Interviewer: What surface does this nanobody cover?

Designer: A patch of strands and loops on the YjbR protein from Pseudonocardiaceae, mixing aromatic side chains with charged ones. Every structure and outcome here comes from prediction, with no binding measured.

Interviewer: The target sequence is: MVSAEDFRDLALNLLESEEVETWGHPTFRVGDKMFAAMDGDGHRATVKATPEEQEALIAAAPQTYAVADYVGRYGWVSVDLRVADPKEIAELVREAWRRTAPKRLVDRHDAAESRSVQ

The starting binder, our first lead, is: QVQLQESGGGLVQAGGSLRLSCTTSGFTDSGYVMSWFRQAPGEEREFVGEIMVSSGRTRYADSVKGRFTISRDNAKNTFYLQMNSLKTEDTAVYYCARRPWLAGPGDRELYDPWGQGTQVTVSS

Co-folded model of the target and the binder:
Amino acid sequence: MVSAEDFRDLALNLLESEEVETWGHPTFRVGDKMFAAMDGDGHRATVKATPEEQEALIAAAPQTYAVADYVGRYGWVSVDLRVADPKEIAELVREAWRRTAPKRLVDRHDAAESRSVQ
Amino acid sequence: QVQLQESGGGLVQAGGSLRLSCTTSGFTDSGYVMSWFRQAPGEEREFVGEIMVSSGRTRYADSVKGRFTISRDNAKNTFYLQMNSLKTEDTAVYYCARRPWLAGPGDRELYDPWGQGTQVTVSS
């Protein structure tokens, strides 16, 4: 289960991400481009992915993932946050941001991760 | 596949008015926004304004606020751009385009379809 507040935190903790209300719904953007959104009650999210990832997610967990309305043909996935696995959603949101953010921000993110002693 | 067709362009004197139409070939779901853009020679397409299909709420670029109005025909699949107090700098090809409600003007890859455009020429 992922709460609306948890999802918001996952999106807003990414470099230069911001929340922009679009027609009454929260959307999450970097560089003026959307990578995620939530419905008004916070039960579902729409997250940028690829057609291949969308297909794989739905095949693996059809109770959790679906083709997103309006943008699904571009690979976006609809997520039922009430039944979603928090680790999966954290990775999904991070990858959506990576596909959307300008290269300089992705490079800064990667450099910060490389400095982590593992 | 939904198609968009603009009409109503032409030559008009500065200070005059013109109404453009954007007719859709099929149903436009309430989850879409209908946007108007314009492009002058040698320039990039510029956002003009838009209307949310579900609510009828509108937004406009600062350069056209108070002069341009977007509306829709309740009985038809037609959206209008009413242009008043026209200036020579409003000369451009005008396009209508459809985008999902979630997208913003910068999400150009999510606009589908675009119309072919209609020329507006404002003479001094």

Numbering runs sequentially along each chain, with no antibody scheme. Is the binder's Arg59→Trp variant predicted to bind more strongly?

Designer: No, it appears comparable. Arg59, in CDR2, rests against target Trp23, while the tryptophan finds no lasting contact. Elsewhere, binder Gly106 gains a backbone hydrogen bond to target Lys33, and binder Arg98 no longer sits near the similarly charged target Arg73. These changes may offset one another. The edit is not kept.

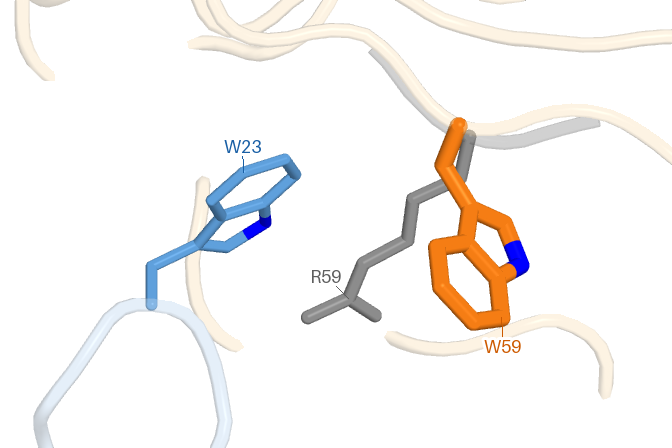
Arg59→Trp beside target Trp23, with the old side chain gray, the new one orange and the target blue. Here and below, any dashes link polar atoms that lie close in one sampled model; only those that persist from model to model count as bonds in the text.

Interviewer: Would Asp29→Ser outcompete the current lead for the target?

Designer: Plausibly not; the predictions look evenly matched. Asp29, in CDR1, lies against target Tyr70 and hydrogen-bonds to it, whereas serine only grazes it. That suggests the bond contributes little, perhaps because water can replace it. Asp29 stays.

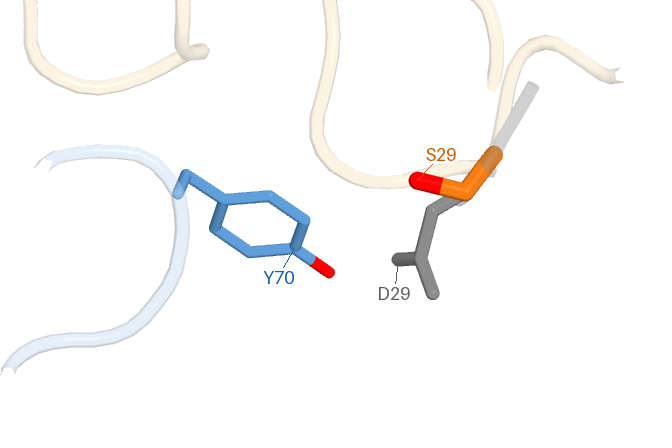
Asp29→Ser beside target Tyr70.

Interviewer: Tighter or looser binding after Arg59→Tyr/Asp107→Ser?

Designer: Looser, by prediction, so neither is kept. Besides altering a contact with target Trp23, the pair removes a CDR3 carboxylate that forms a salt bridge with target Arg29 and a hydrogen bond to the backbone of target Met34. Short, neutral serine cannot supply that charge. This is a plausible cause, but the edits come together and the variant has no reliable pose.

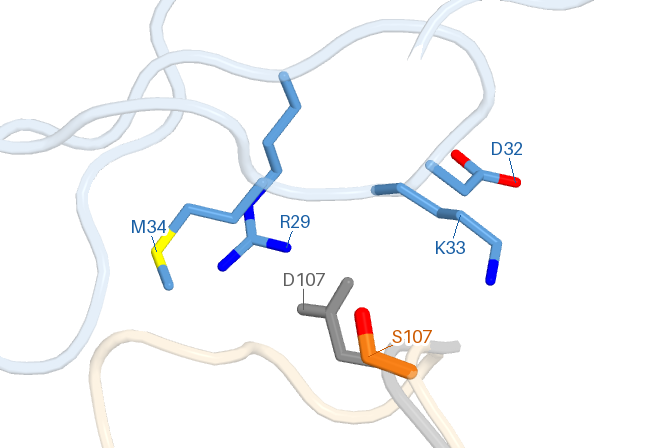
Asp107→Ser laid onto the earlier design's pose, with target Arg29, Asp32, Lys33 and Met34.

Interviewer: Is Asp29→Met expected to keep, gain or lose binding?

Designer: It is expected to keep it. Methionine gives up the hydrogen bond to target Tyr70 and makes no consistent contact of its own. With both a small polar residue and a long hydrophobic one tolerated, this position seems undemanding. The current lead stands.

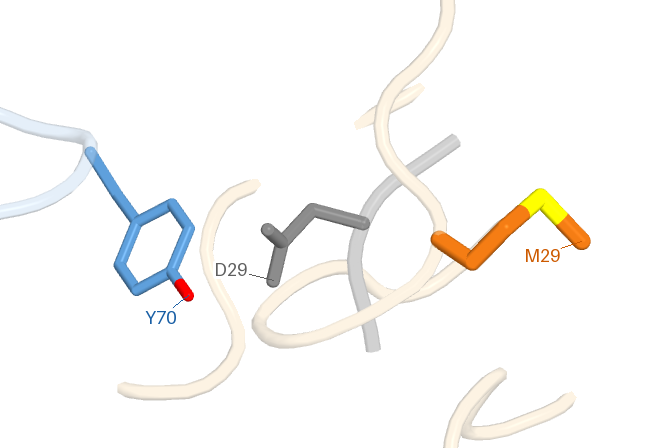
Asp29→Met beside target Tyr70.

Interviewer: What's the binding outcome of Tyr32→Thr/Gly106→Arg?

Designer: A predicted reduction, and the pair is dropped. In the current lead, Tyr32 leans on target Tyr70, and Gly106 in CDR3 brushes target Asp32 and Lys33. The variant cannot be placed with confidence. Threonine may sacrifice aromatic packing, or arginine may bring too much bulk and positive charge near the lysine.

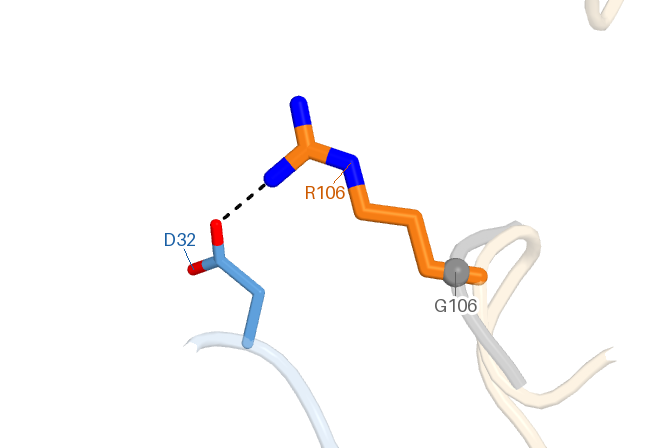
Gly106→Arg beside target Asp32.

Interviewer: How does Gly31→Asn/Leu102→Phe compare with the current lead?

Designer: It is predicted to underperform, so the lead is unchanged. Gly31, in CDR1, lightly meets target Tyr70. Leu102, in CDR3, nestles against target Met34 and Thr46, with a backbone hydrogen bond to target Arg29. Either larger residue might crowd its site, but without a dependable pose I cannot say which.

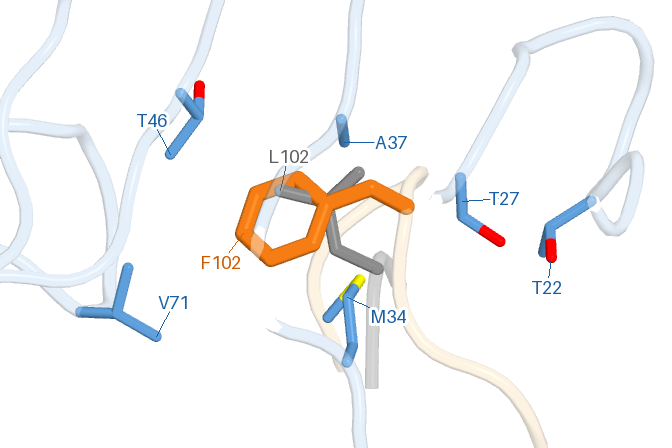
Leu102→Phe among target Thr22, Thr27, Met34, Ala37, Thr46 and Val71.

Interviewer: Is Gly31→Val alone predicted to bind more strongly?

Designer: No, it is predicted to bind more weakly, and glycine stays. The variant has no trustworthy pose, but here a single edit is responsible. Since glycine makes so little contact with target Tyr70, its value may lie in leaving room, or in allowing a backbone shape that branched valine resists.

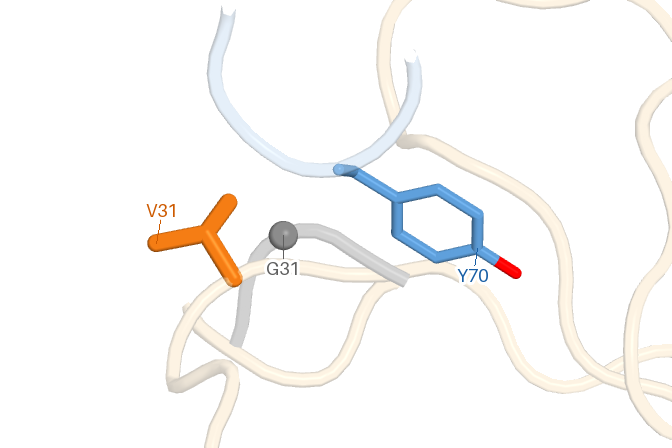
Gly31→Val beside target Tyr70.

Interviewer: Would Arg57→Ser/Gly106→Ser outcompete the current lead?

Designer: Yes, the prediction suggests it would, and it becomes the current lead. In CDR2, Arg57 only skims target Trp23, whereas Ser57 settles against it. Binder Ser106 turns a glancing approach into packing and a hydrogen bond with target Asp32, plus a backbone hydrogen bond to target Lys33. Small polar residues seem to fit both places, though their contributions cannot be separated.

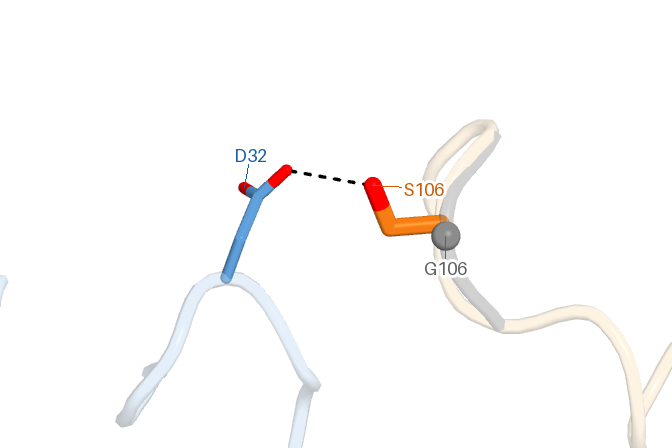
Gly106→Ser beside target Asp32.

Interviewer: Tighter or looser after Trp101→Val/Tyr111→Ala?

Designer: Much tighter, as modelled, and both CDR3 edits carry forward. Trp101 presses against target Trp23, His25 and Tyr70, while valine only just reaches target Thr22, Trp23 and His25. Position 111 has no stable target contact before or after. Those local contacts do not explain the gain. However, binder Glu50 acquires a hydrogen bond to target Trp23, and binder Leu110 now meets target Trp76, so removing bulk may let other residues seat better.

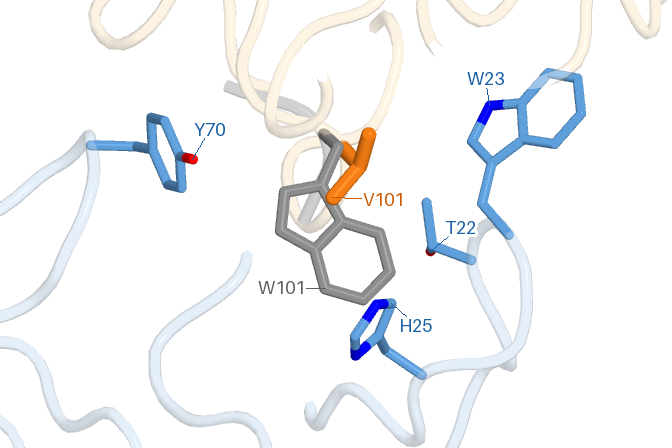
Trp101→Val among target Thr22, Trp23, His25 and Tyr70.

Interviewer: Should I expect Gly31→Ile/Val33→Ile to keep, gain or lose binding?

Designer: A large loss is predicted, so both are discarded. Binder Val33, in CDR1, sits against target Trp23, and isoleucine adds a carbon there. Position 31, near target Tyr70, again receives a branched side chain. The earlier valine result makes that edit suspect, but no credible pose emerges and either could contribute.

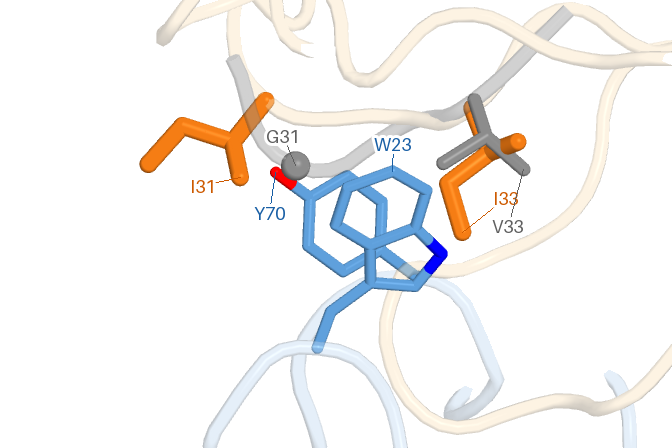
Gly31→Ile/Val33→Ile with target Trp23 and Tyr70.

Interviewer: What's the binding outcome of Asp29→Ser/Asp112→Glu?

Designer: A large computed reduction, and the current lead holds. Ser29 again loses the hydrogen bond to target Tyr70. In CDR3, Glu112 keeps aspartate's salt bridge to target Arg73 but loses its close packing there. Binder Ser106 also loses its backbone bond to target Lys33, although binder Leu102 gains contact with target Ala37. Because Asp29→Ser is neutral in the starting design, I suspect glutamate's extra length, but that round involves a different background.

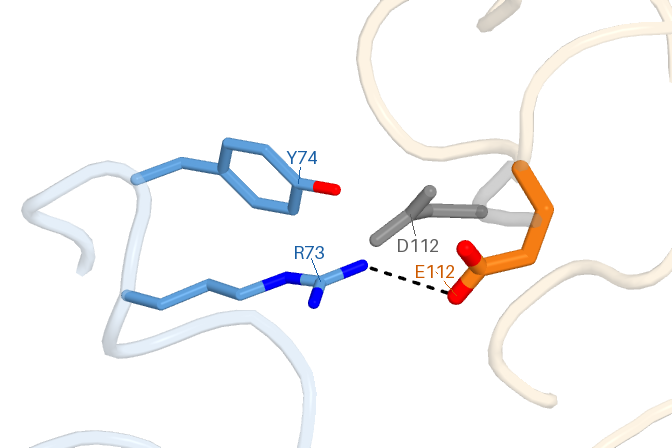
Asp112→Glu beside target Arg73 and Tyr74.

Interviewer: Evaluate Val33→Trp/Ser57→Tyr against the current lead.

Designer: It is predicted to fall far short, and is set aside. Both original residues are small and lie against target Trp23, which binder Glu50, Met52 and Arg59 also surround. Two added aromatic side chains could overfill that space, although the variant's placement is too uncertain to show it.

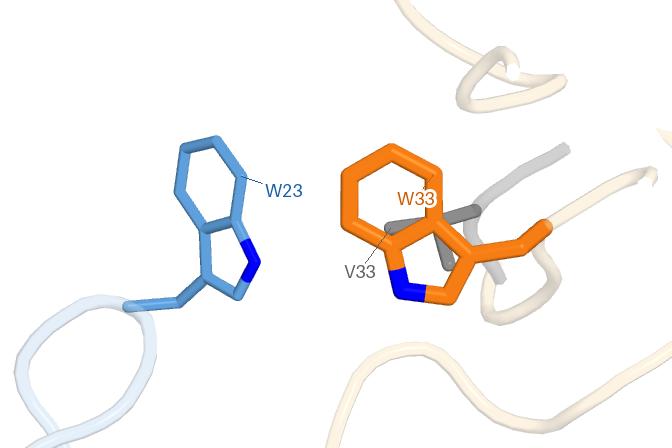
Val33→Trp beside target Trp23.

Interviewer: Is Val33→Trp/Asp112→Gln predicted to bind more strongly?

Designer: No, its predicted binding is far weaker, and neither edit stays. Tryptophan again puts bulk beside target Trp23, while neutral glutamine cannot reproduce aspartate's salt bridge to target Arg73. Either could hurt, and there is no reliable pose to distinguish them.

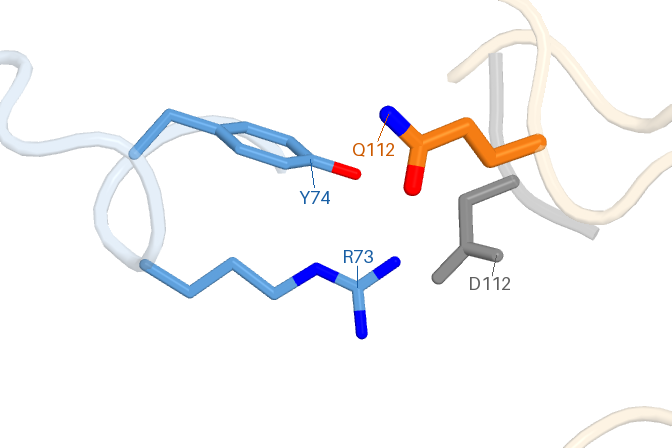
Asp112→Gln laid onto the earlier design's pose, with target Arg73 and Tyr74.

Interviewer: Would Gly31→Phe/Asp112→Pro outcompete the current lead?

Designer: No, it is expected to lose by a wide margin, so the lead remains. Phenylalanine puts a ring where glycine leaves space near target Tyr70. Proline removes the charge facing target Arg73 and restricts the backbone. Both explanations are inferences, since no convincing bound arrangement appears.

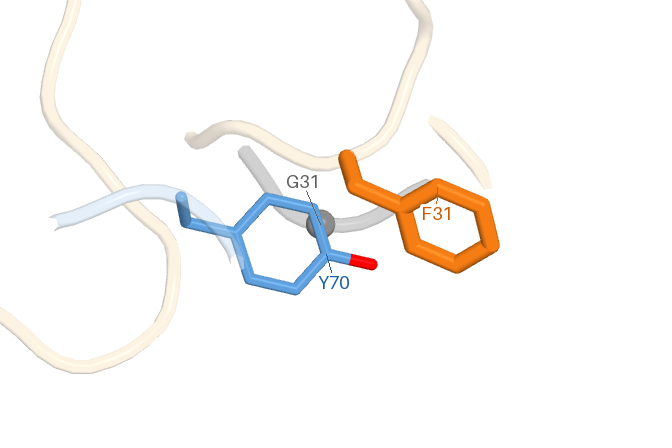
Gly31→Phe beside target Tyr70.

Interviewer: Tighter or looser after Val33→Thr?

Designer: Tighter, according to the prediction, and the edit is kept. Threonine has about valine's shape, with a hydroxyl replacing a methyl, and still rests on target Trp23. Around it, binder Val101 closes onto target Trp23, binder Leu102 reaches target Ala37, and binder Ala111 gains a backbone hydrogen bond to target Tyr74. Meanwhile, binder Pro100 loses its packing with target Tyr70, and binder Ser106 its hydrogen bond to target Asp32. The benefit may come from this resettling, as the threonine's own contact does not explain it.

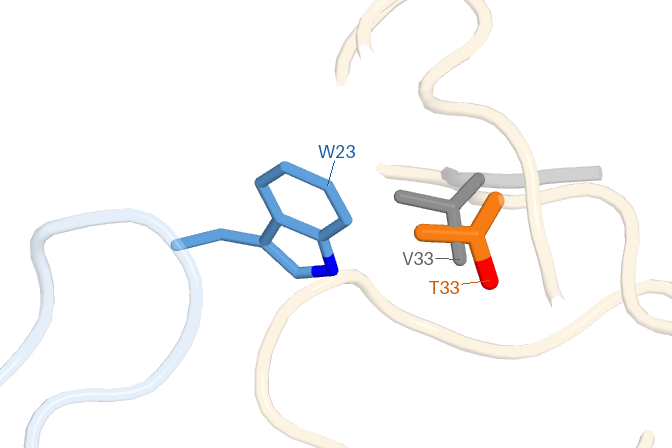
Val33→Thr beside target Trp23.

Interviewer: Which design ranks highest overall?

Designer: The one carrying Val33→Thr/Arg57→Ser/Trp101→Val/Gly106→Ser/Tyr111→Ala. It is predicted to be far better than the start, with moderate confidence in its modelled interface. Its sequence is: QVQLQESGGGLVQAGGSLRLSCTTSGFTDSGYTMSWFRQAPGEEREFVGEIMVSSGSTRYADSVKGRFTISRDNAKNTFYLQMNSLKTEDTAVYYCARRPVLAGPSDRELADPWGQGTQVTVSS

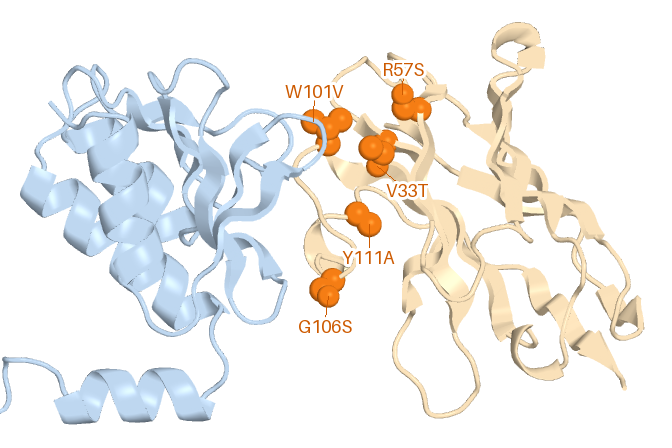
The final complex, with the target pale blue, the binder pale orange and side chains that differ from the start as orange spheres.

Interviewer: What does this target want from a binder?

Designer: Around target Trp23, the predictions favor compact side chains at binder positions 33, 57 and 101, alongside Glu50 and Met52. Leucines supply hydrophobic contact: binder Leu102 against target His25, Met34 and Ala37, and binder Leu110 against target Val71, Tyr74 and Trp76. Binder Tyr32 covers target Tyr70.

The favored design also matches positive charges with acids, pairing binder Asp107, Glu109 and Asp112 with target Arg29, Lys33 and Arg73 respectively. Small residues at binder positions 106 and 111 add backbone hydrogen bonds, while positions 29 and 59 tolerate the single edits tried.

The predictions argue against replacing binder Gly31. Less certainly, because the evidence comes from paired edits, they discourage enlarging position 33, putting arginine at 106, or changing Tyr32, Leu102, Asp107 or Asp112, where even glutamate may be too long. Overall, they favor small side chains that let the loops sit close, with the salt bridges preserved.